# Nanobody mutations against a cysteine methyltransferase

The target was a cysteine methyltransferase from the Terrabacteria group, possibly a single domain of it: MAEIIDRIRDIPVGSVQTYGDIDPAAPRLVGRVLATTHEGLPWHRVIRANGTIPKGQRQRELLLEEGVPMRGDRVDLDRARA

The starting nanobody, numbered sequentially along its chain like the target, was: QVQLVESGGGLVQVGGSLRLSCVVSGSIFGPYGMGWYRQAPGKRREMVADITGSGSTSYAGSVKGRFTISRDNAKKTSYLQMNNVKPEDTGVYYCRLAAGDIYWGQGTQVTVSS

The two are predicted to dock like this:
């Protein structure tokens, strides 16, 4: 739990990680941590393994403001993965 | 070609203050994020502070309340104001730019003396 929070907190501005990058053994637990944590975590920097964005337009806008490279509606993981 | 030039490092006494600057040269298209990282001898490079294109900031717990990141978009410059410095703040401070690709500065040494 605390390790997942620390890993999310450590994702750099302008970069992303997938749920599996944060916890390869339990990527669904990462989703629960994001849903239940009151802390101001950079939740928008966590994306799906295929580059799709779970939280739609709001997440996309936050990523674009940080300079995250995109390919259409997906994050360009080859360039953006931390 | 994008380059980052850090300045403002040096020797500072415990409890003192220092201001680091990072100027981006070259062309950048679209929004970008900036950050400051540091590396102490024998340690991994760690995040200190970052700032988004819209001005939202975040900080490592060890520097909250003491350090402030800011940016001047007209000058393409990021600042790290370091107040009430401690010996554990000693290290090389690196500017990081996220503008599609990731760019790093060469680093500037900060040494906190007692």
């Amino acid at each position: 739990m605390a390790e997942i929070i620390d890993r999310i907190r450590d994702i750099p501005v302008g970069s992303v990680q997938t749920y599996g990058d944060i916890d390869p053994a339990a990527p669904r637990l990462v989703g629960r941590v994001l849903a239940t944590t009151h802390e101001g975590l950079p939740w928008h920097r966590v994306i799906r393994a295929n580059g799709t964005i779970p939280k739609g337009q709001r997440q996309r806008e936050l990523l674009l403001e940080e300079g995250v490279p995109m390919r259409g509606d997906r994050v360009d993981l080859d360039r953006a993965r931390a | 070609q994008v380059q980052l030039v850090e300045s403002g490092g040096g020797l500072v006494q415990v409890g003192g203050s220092l201001r680091l600057s990072c100027v981006v040269s070259g062309s950048i298209f679209g929004p970008y994020g900036m950050g400051w990282y540091r590396q102490a001898p024998g340690k991994r490079r760690e995040m200190v502070a970052d700032i988004t294109g819209s001005g939202s900031t975040s900080y490592a717990g060890s520097v909250k309340g003491r350090f402030t990141i800011s940016r001047d978009n007209a000058k393409k410059t990021s600042y790290l104001q370091m107040n009430n410095v401690k010996p554990e703040d000693t290290g090389v401070y690196y500017c990081r730019l996220a503008a599609g690709d990731i760019y790093w500065g060469q680093g500037t040494q900060v040494t906190v003396s007692s």

All structures and outcomes described here were computed, and none was measured in an experiment.

## Candidate 1: S54L/D101N

In the S54L/D101N variant, predicted recognition of the target was far poorer than in the starting design. The binder's S54, in CDR2, had only grazed target E65, while D101, in CDR3, had formed a salt bridge with target R79. The mutations added a greasy side chain and removed a charge. The variant could not be placed reliably on the target, and neither mutation could be singled out.

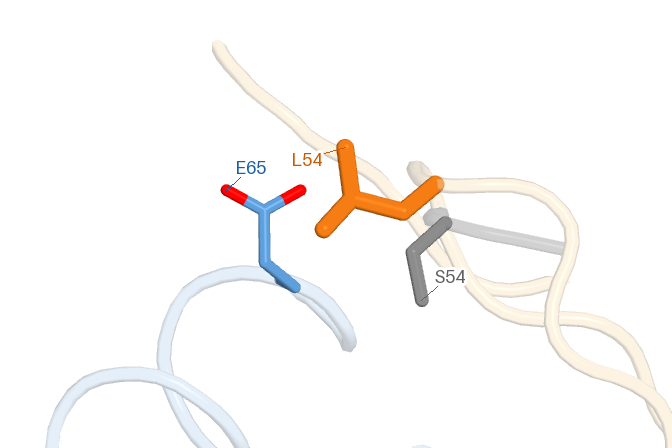
S54L beside target E65, with the old side chain in gray, the new one in orange and target residues in blue. Here and below, any dashes link polar atoms that lie close in one sampled model; the description keeps to bonds found in a majority of the models.

## Candidate 2: S56R/D101N

Variant S56R/D101N behaved in the model as a compromised binder. In CDR2, S56 had made no consistent contact; arginine reached target E65 to form a salt bridge but also came near the positive target R58. N101 replaced the salt bridge to target R79 with a hydrogen bond. Repulsion or the lost charge pair might have outweighed the gain, but the starting design remained the current lead either way.

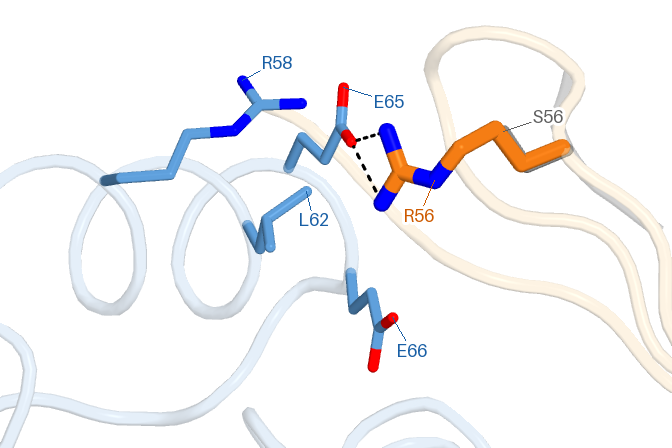
S56R with target R58, L62, E65 and E66.

## Candidate 3: G53A

The G53A variant was expected to lose affinity for the target. G53, in CDR2, had made a backbone-to-backbone hydrogen bond with target E65. Alanine kept that bond and also rested against E65, so the contacts did not explain the loss. The loop may have needed a backbone shape that glycine adopts more easily.

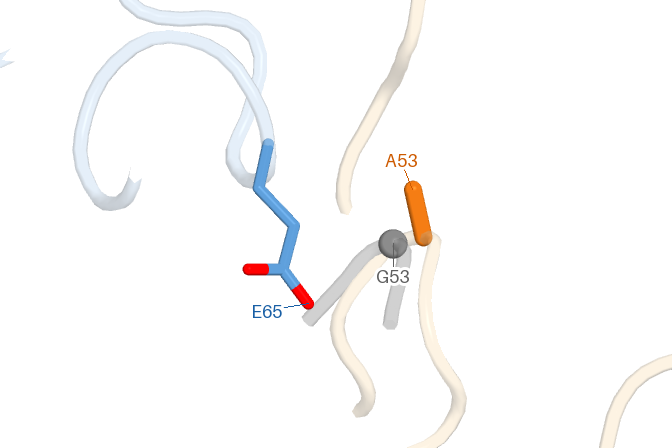
G53A beside target E65.

## Candidate 4: Y32K/I102V

By the model's reckoning, Y32K/I102V was a much weaker binder than the current lead. Y32, in CDR1, had brushed target E65, E66 and G67, and I102, in CDR3, had brushed target G14 and S15. Lysine might seem suited to the nearby glutamates, yet no dependable complex emerged. Either the lost aromatic ring or the shortened aliphatic side chain could have been responsible.

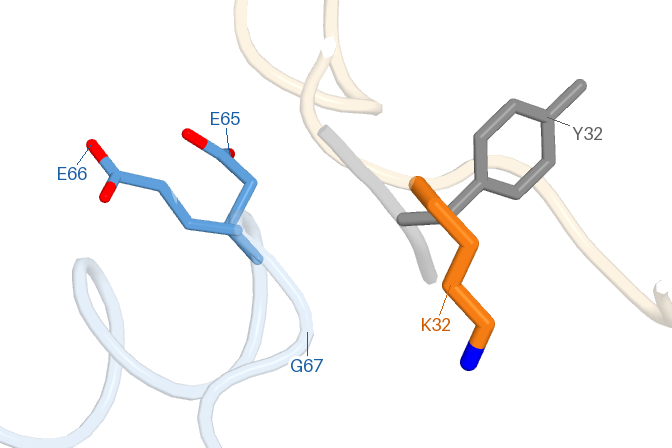
Y32K with target E65, E66 and G67.

## Candidate 5: I51L/A99L

With I51L/A99L in place, the binder was predicted to underperform the current lead badly. I51, in CDR2, had lain at the fringe of target V13, and A99, in CDR3, at the fringe of target G67. One mutation moved a side-chain branch and the other added bulk. The variant's position on the target was uncertain, leaving the cause unresolved.

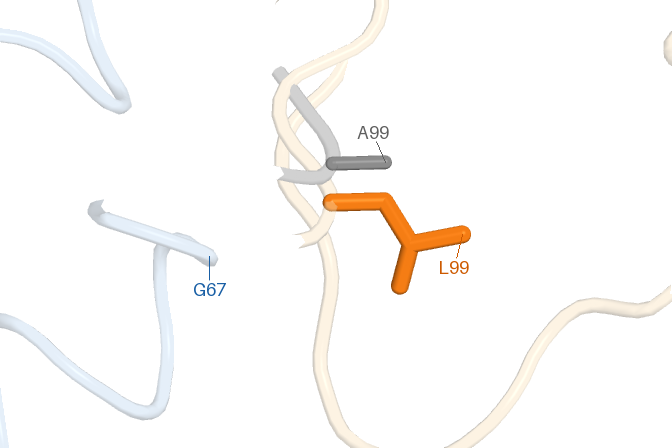
A99L beside target G67.

## Candidate 6: G33A

The predicted affinity conferred by G33A far exceeded that of the current lead. G33, in CDR1, had made a backbone hydrogen bond with target E66. Alanine instead nestled against target V13 and E66, while the binder's A98 eased away from target G14. The added methyl group probably filled a small space beside the hydrophobic valine, and it may also have steadied the loop. G33A was carried forward as the current lead.

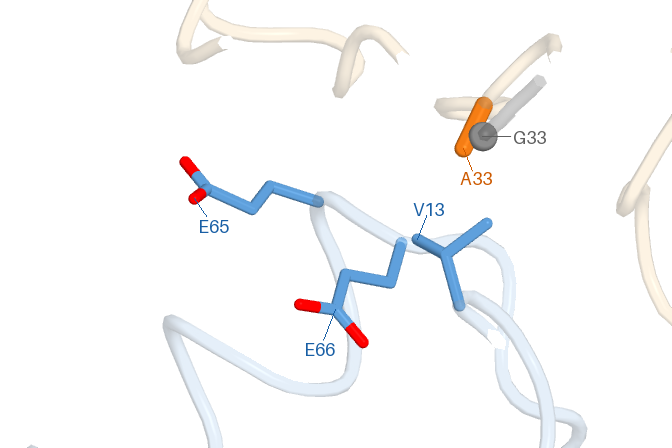
G33A with target V13, E65 and E66.

## Candidate 7: G100E/I102V

In the G100E/I102V variant, modelled recognition was much poorer than in the current lead. G100, in CDR3, had hydrogen-bonded backbone to backbone with target G67, while I102 had only skimmed target G14 and S15. No trustworthy binding geometry was found. Adding a charged side chain at a close backbone contact was a plausible cause, although this pair could not establish it.

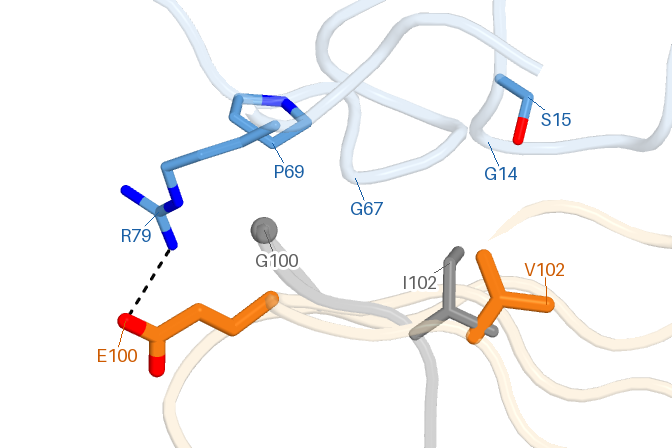
G100E/I102V with target G14, S15, G67, P69 and R79.

## Candidate 8: A98I

Variant A98I behaved as a severely compromised binder in the prediction. A98, in CDR3, had sat in light contact with target V13, G14, E66 and G67, between two stretches of the target chain. With isoleucine there, the nanobody found no convincing placement. The space was probably too tight for a branched side chain.

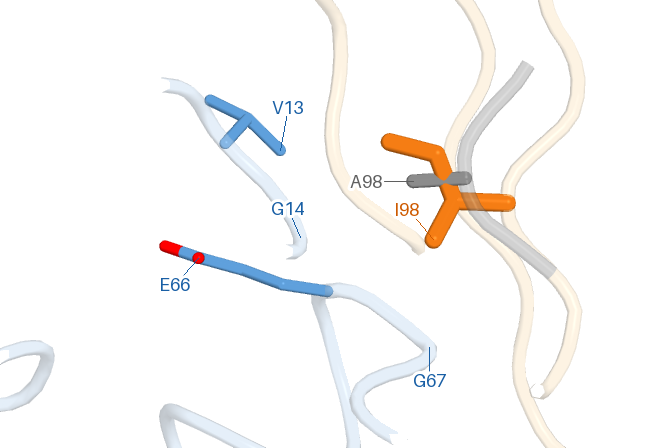
A98I with target V13, G14, E66 and G67.

## Candidate 9: I102R

The I102R variant was expected to lose a great deal of affinity. Where I102 had grazed target G14 and S15, arginine hydrogen-bonded to the backbone of target R79, A80 and R81 and leaned on R79 and A80. The binder's Y37 gained contacts with target P12 and V13, and its R44 formed a salt bridge with target D10, but its P31 left target L64 and E65. Such scattered changes suggested that the whole nanobody had shifted into a less favorable position, despite the new bonds.

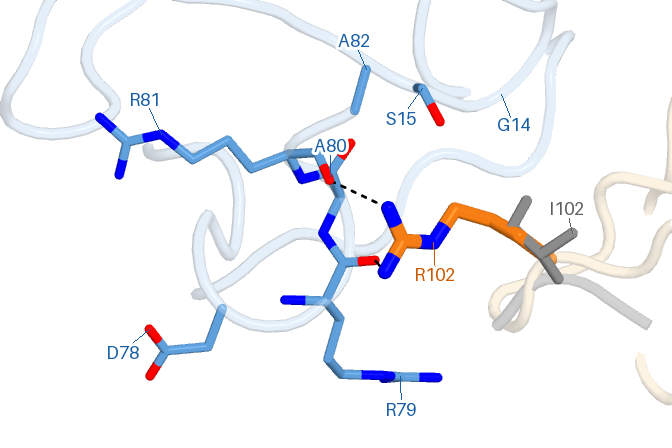
I102R with target G14, S15 and D78 through A82.

## Candidate 10: A98Y

By the model's reckoning, A98Y bound far more weakly than the current lead. Tyrosine put a large ring where alanine had fitted loosely among target V13, G14, E66 and G67, and the complex could no longer be modelled reliably. Since aliphatic and aromatic replacements both fared badly, size was the likely problem.

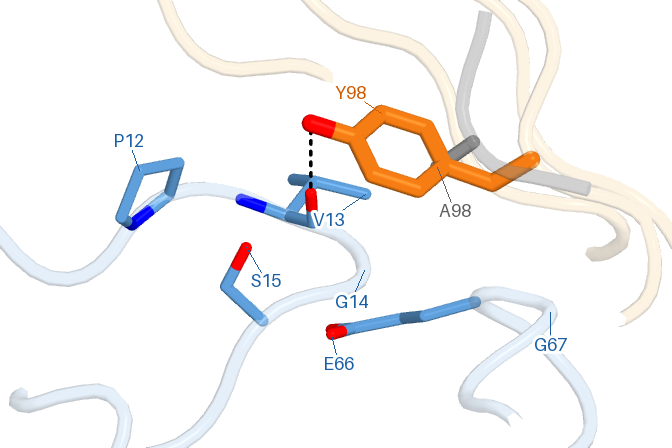
A98Y with target P12 through S15, E66 and G67.

## Candidate 11: A33Y

With A33Y in place, the binder appeared in the model to fall far short of the current lead. A33 had fitted against target V13 and E66, whereas the tyrosine variant had no well-defined place on the target. A space that welcomed a methyl group evidently could not take a ring.

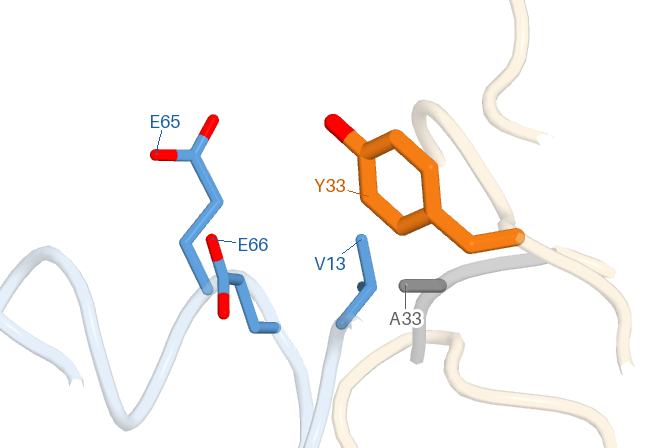
A33Y with target V13, E65 and E66.

## Candidate 12: G100E

The computed affinity conferred by G100E trailed that of the current lead by a wide margin. Glutamate replaced the glycine whose backbone had bonded to target G67, and again no reliable complex formed. This mutation was therefore damaging without I102V. Even with the positive target R79 nearby, the close backbone approach seemed to need glycine's small size or flexibility.

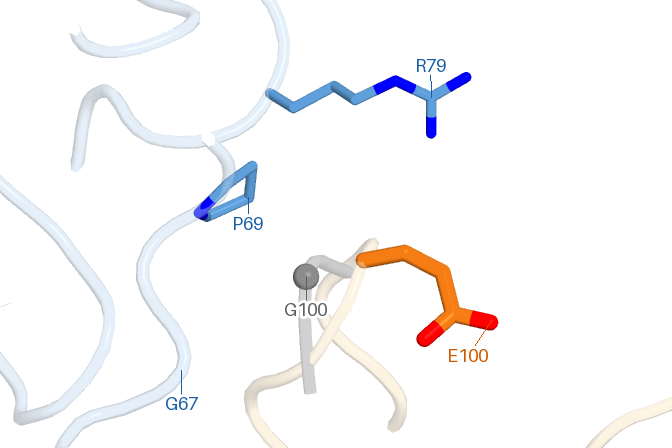
G100E with target G67, P69 and R79.

## Candidate 13: S54L/S56R

In the S54L/S56R variant, predicted recognition was improved over the current lead. S54 had hydrogen-bonded to target E65 in that design, and S56 had scarcely reached it. Both new side chains lay against E65, and R56 added a salt bridge to it, though still close to target R58. Covering the glutamate's carbon chain while pairing its charge probably outweighed that repulsion.

Each mutation had earlier appeared in a poorer candidate, but alongside D101N and without G33A, so their separate contributions stayed unknown. Both joined G33A in the current lead.

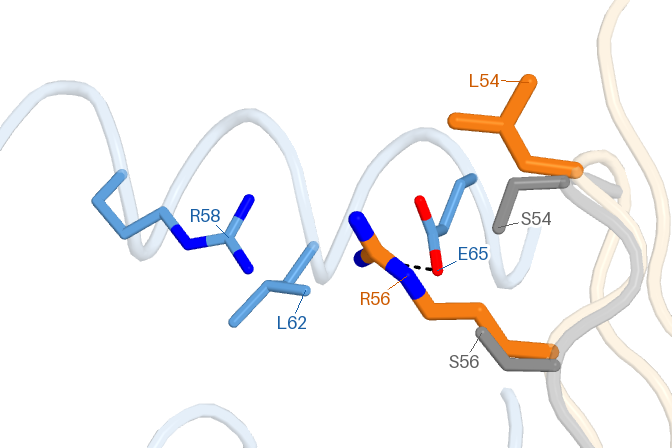
S54L/S56R with target R58, L62 and E65.

## Candidate 14: A33L/D50I

Variant A33L/D50I behaved as a heavily compromised binder in the model. A33 had rested against target V13 and E66, and D50, in CDR2, against V13. Larger hydrophobic residues might seem a natural match for valine, but the variant could not be positioned with any certainty. Crowding at position 33 would agree with A33Y, although losing the aspartate could also have mattered.

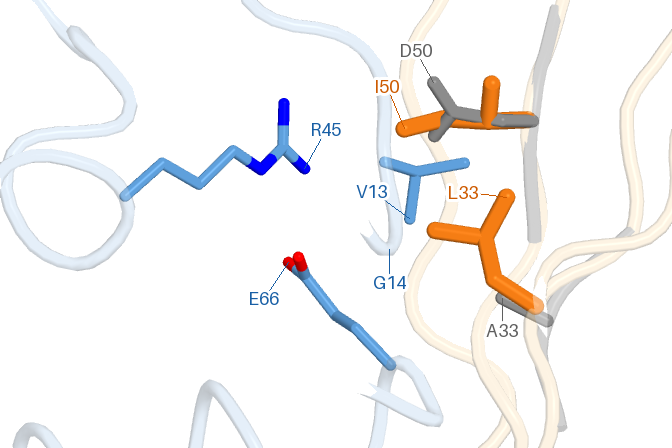
A33L/D50I, laid onto the earlier design's pose, with target V13, G14, R45 and E66.

## Candidate 15: Y32G

The Y32G variant was predicted to lose much of its affinity. Y32 had made only glancing contact with target E65 and G67, and glycine made no lasting contact at all. So small a change at the interface hardly explained so large a loss. The ring may have supported the shape of CDR1, which would also fit the result for Y32K/I102V.

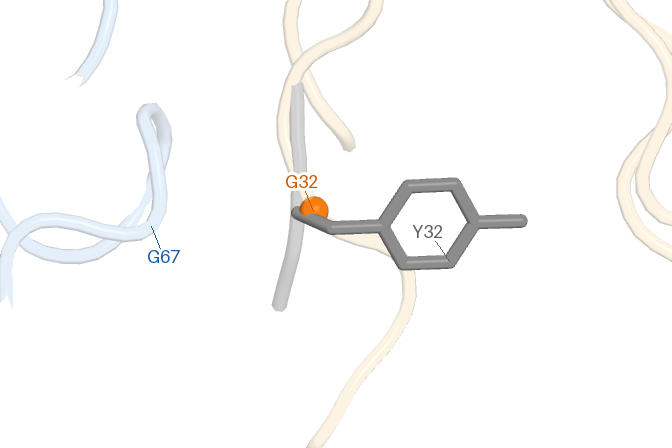
Y32G beside target G67.

## Candidate 16: R96K

By the model's reckoning, R96K was a far weaker binder than the current lead. R96, in CDR3, had lain against target P12 and hydrogen-bonded to target S15 and the V13 backbone. Lysine kept only the V13 bond, and a new contact between the binder's I102 and target G14 did not compensate. Positive charge alone was insufficient; the site probably needed arginine's flat group of hydrogen-bond donors.

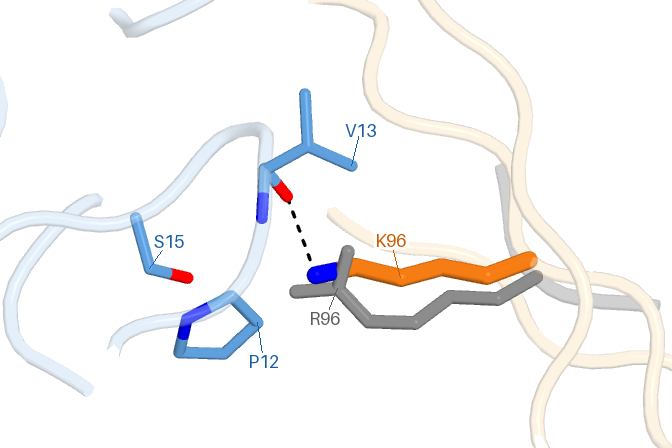
R96K with target P12, V13 and S15.

## Candidate 17: P31W/R56N

With P31W/R56N in place, the binder was expected to underperform the current lead. In CDR1, tryptophan pressed against target L64 and E65, which proline had only skimmed in that design. N56 escaped the repulsion from target R58 but traded arginine's salt bridge and packing with E65 for a hydrogen bond. That trade, or the loss of proline's rigidity, may have outweighed the added surface.

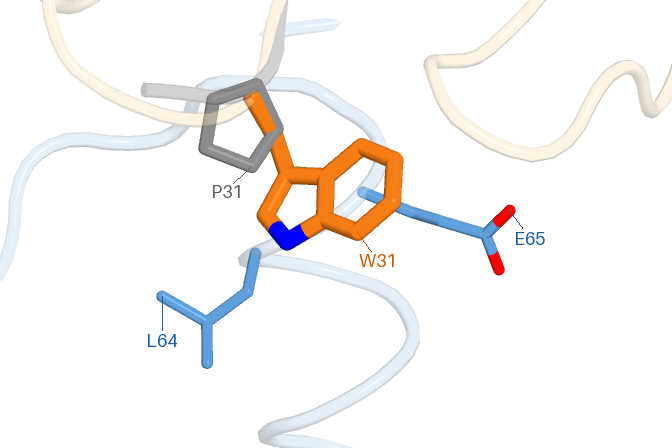
P31W with target L64 and E65.

## Candidate 18: G55S/D101N

The predicted affinity conferred by G55S/D101N roughly equalled that of the current lead, which was retained. Position 55, in CDR2, made no persistent target contact as either glycine or serine. N101 again hydrogen-bonded to target R79 in place of the salt bridge. A neutral partner for R79 thus seemed adequate here, cautioning against blaming D101N alone for the earlier losses.

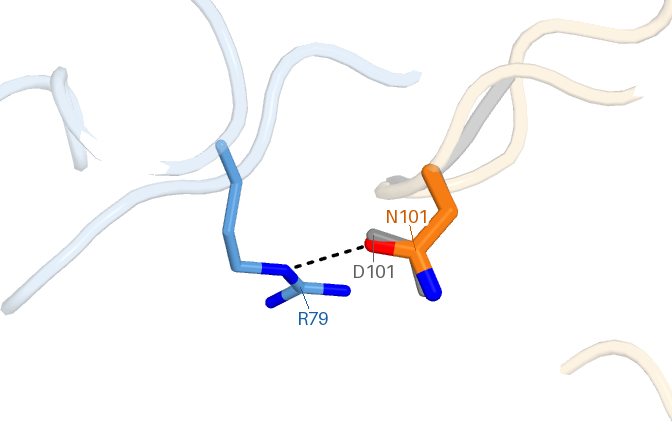
D101N beside target R79.

## The final design

The best design carried G33A/S54L/S56R and was predicted to bind far better than the starting nanobody, with a confidently modelled interface.

Its sequence was: QVQLVESGGGLVQVGGSLRLSCVVSGSIFGPYAMGWYRQAPGKRREMVADITGLGRTSYAGSVKGRFTISRDNAKKTSYLQMNNVKPEDTGVYYCRLAAGDIYWGQGTQVTVSS

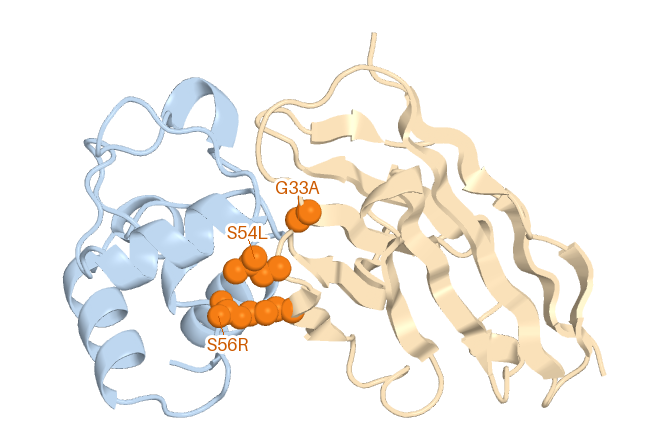
The whole final complex, with the target in pale blue, the binder in pale orange and side chains that differ from the start as orange spheres.

## What this target wants from a binder

The predictions favored a close fit to two neighboring stretches of the target, P12 through S15 and E65 through G67. At the first, binder R96 supplied packing and hydrogen bonds that lysine could not reproduce, and D50 lay against V13. Alanine at binder position 33 spanned both stretches, doing much better than either glycine or tyrosine.

Target E65, on a helix, was the focus of CDR2. The favored arrangement combined a hydrogen bond from T52, a backbone bond from G53, and the L54/R56 pair, which provided nonpolar cover and a countercharge. In CDR3, glycine at position 100 suited the backbone contact with target G67. Position 101 met target R79 with aspartate, though asparagine was tolerated alongside G55S.

The predictions argued against enlarging G53, A98 or G100, going beyond alanine at position 33, removing the Y32 ring, or putting arginine at position 102. Light contact seldom meant spare room, and extra contacts did not guarantee better predicted binding. The favored binder kept small residues where the chains came close and placed its longer CDR2 side chains around target E65.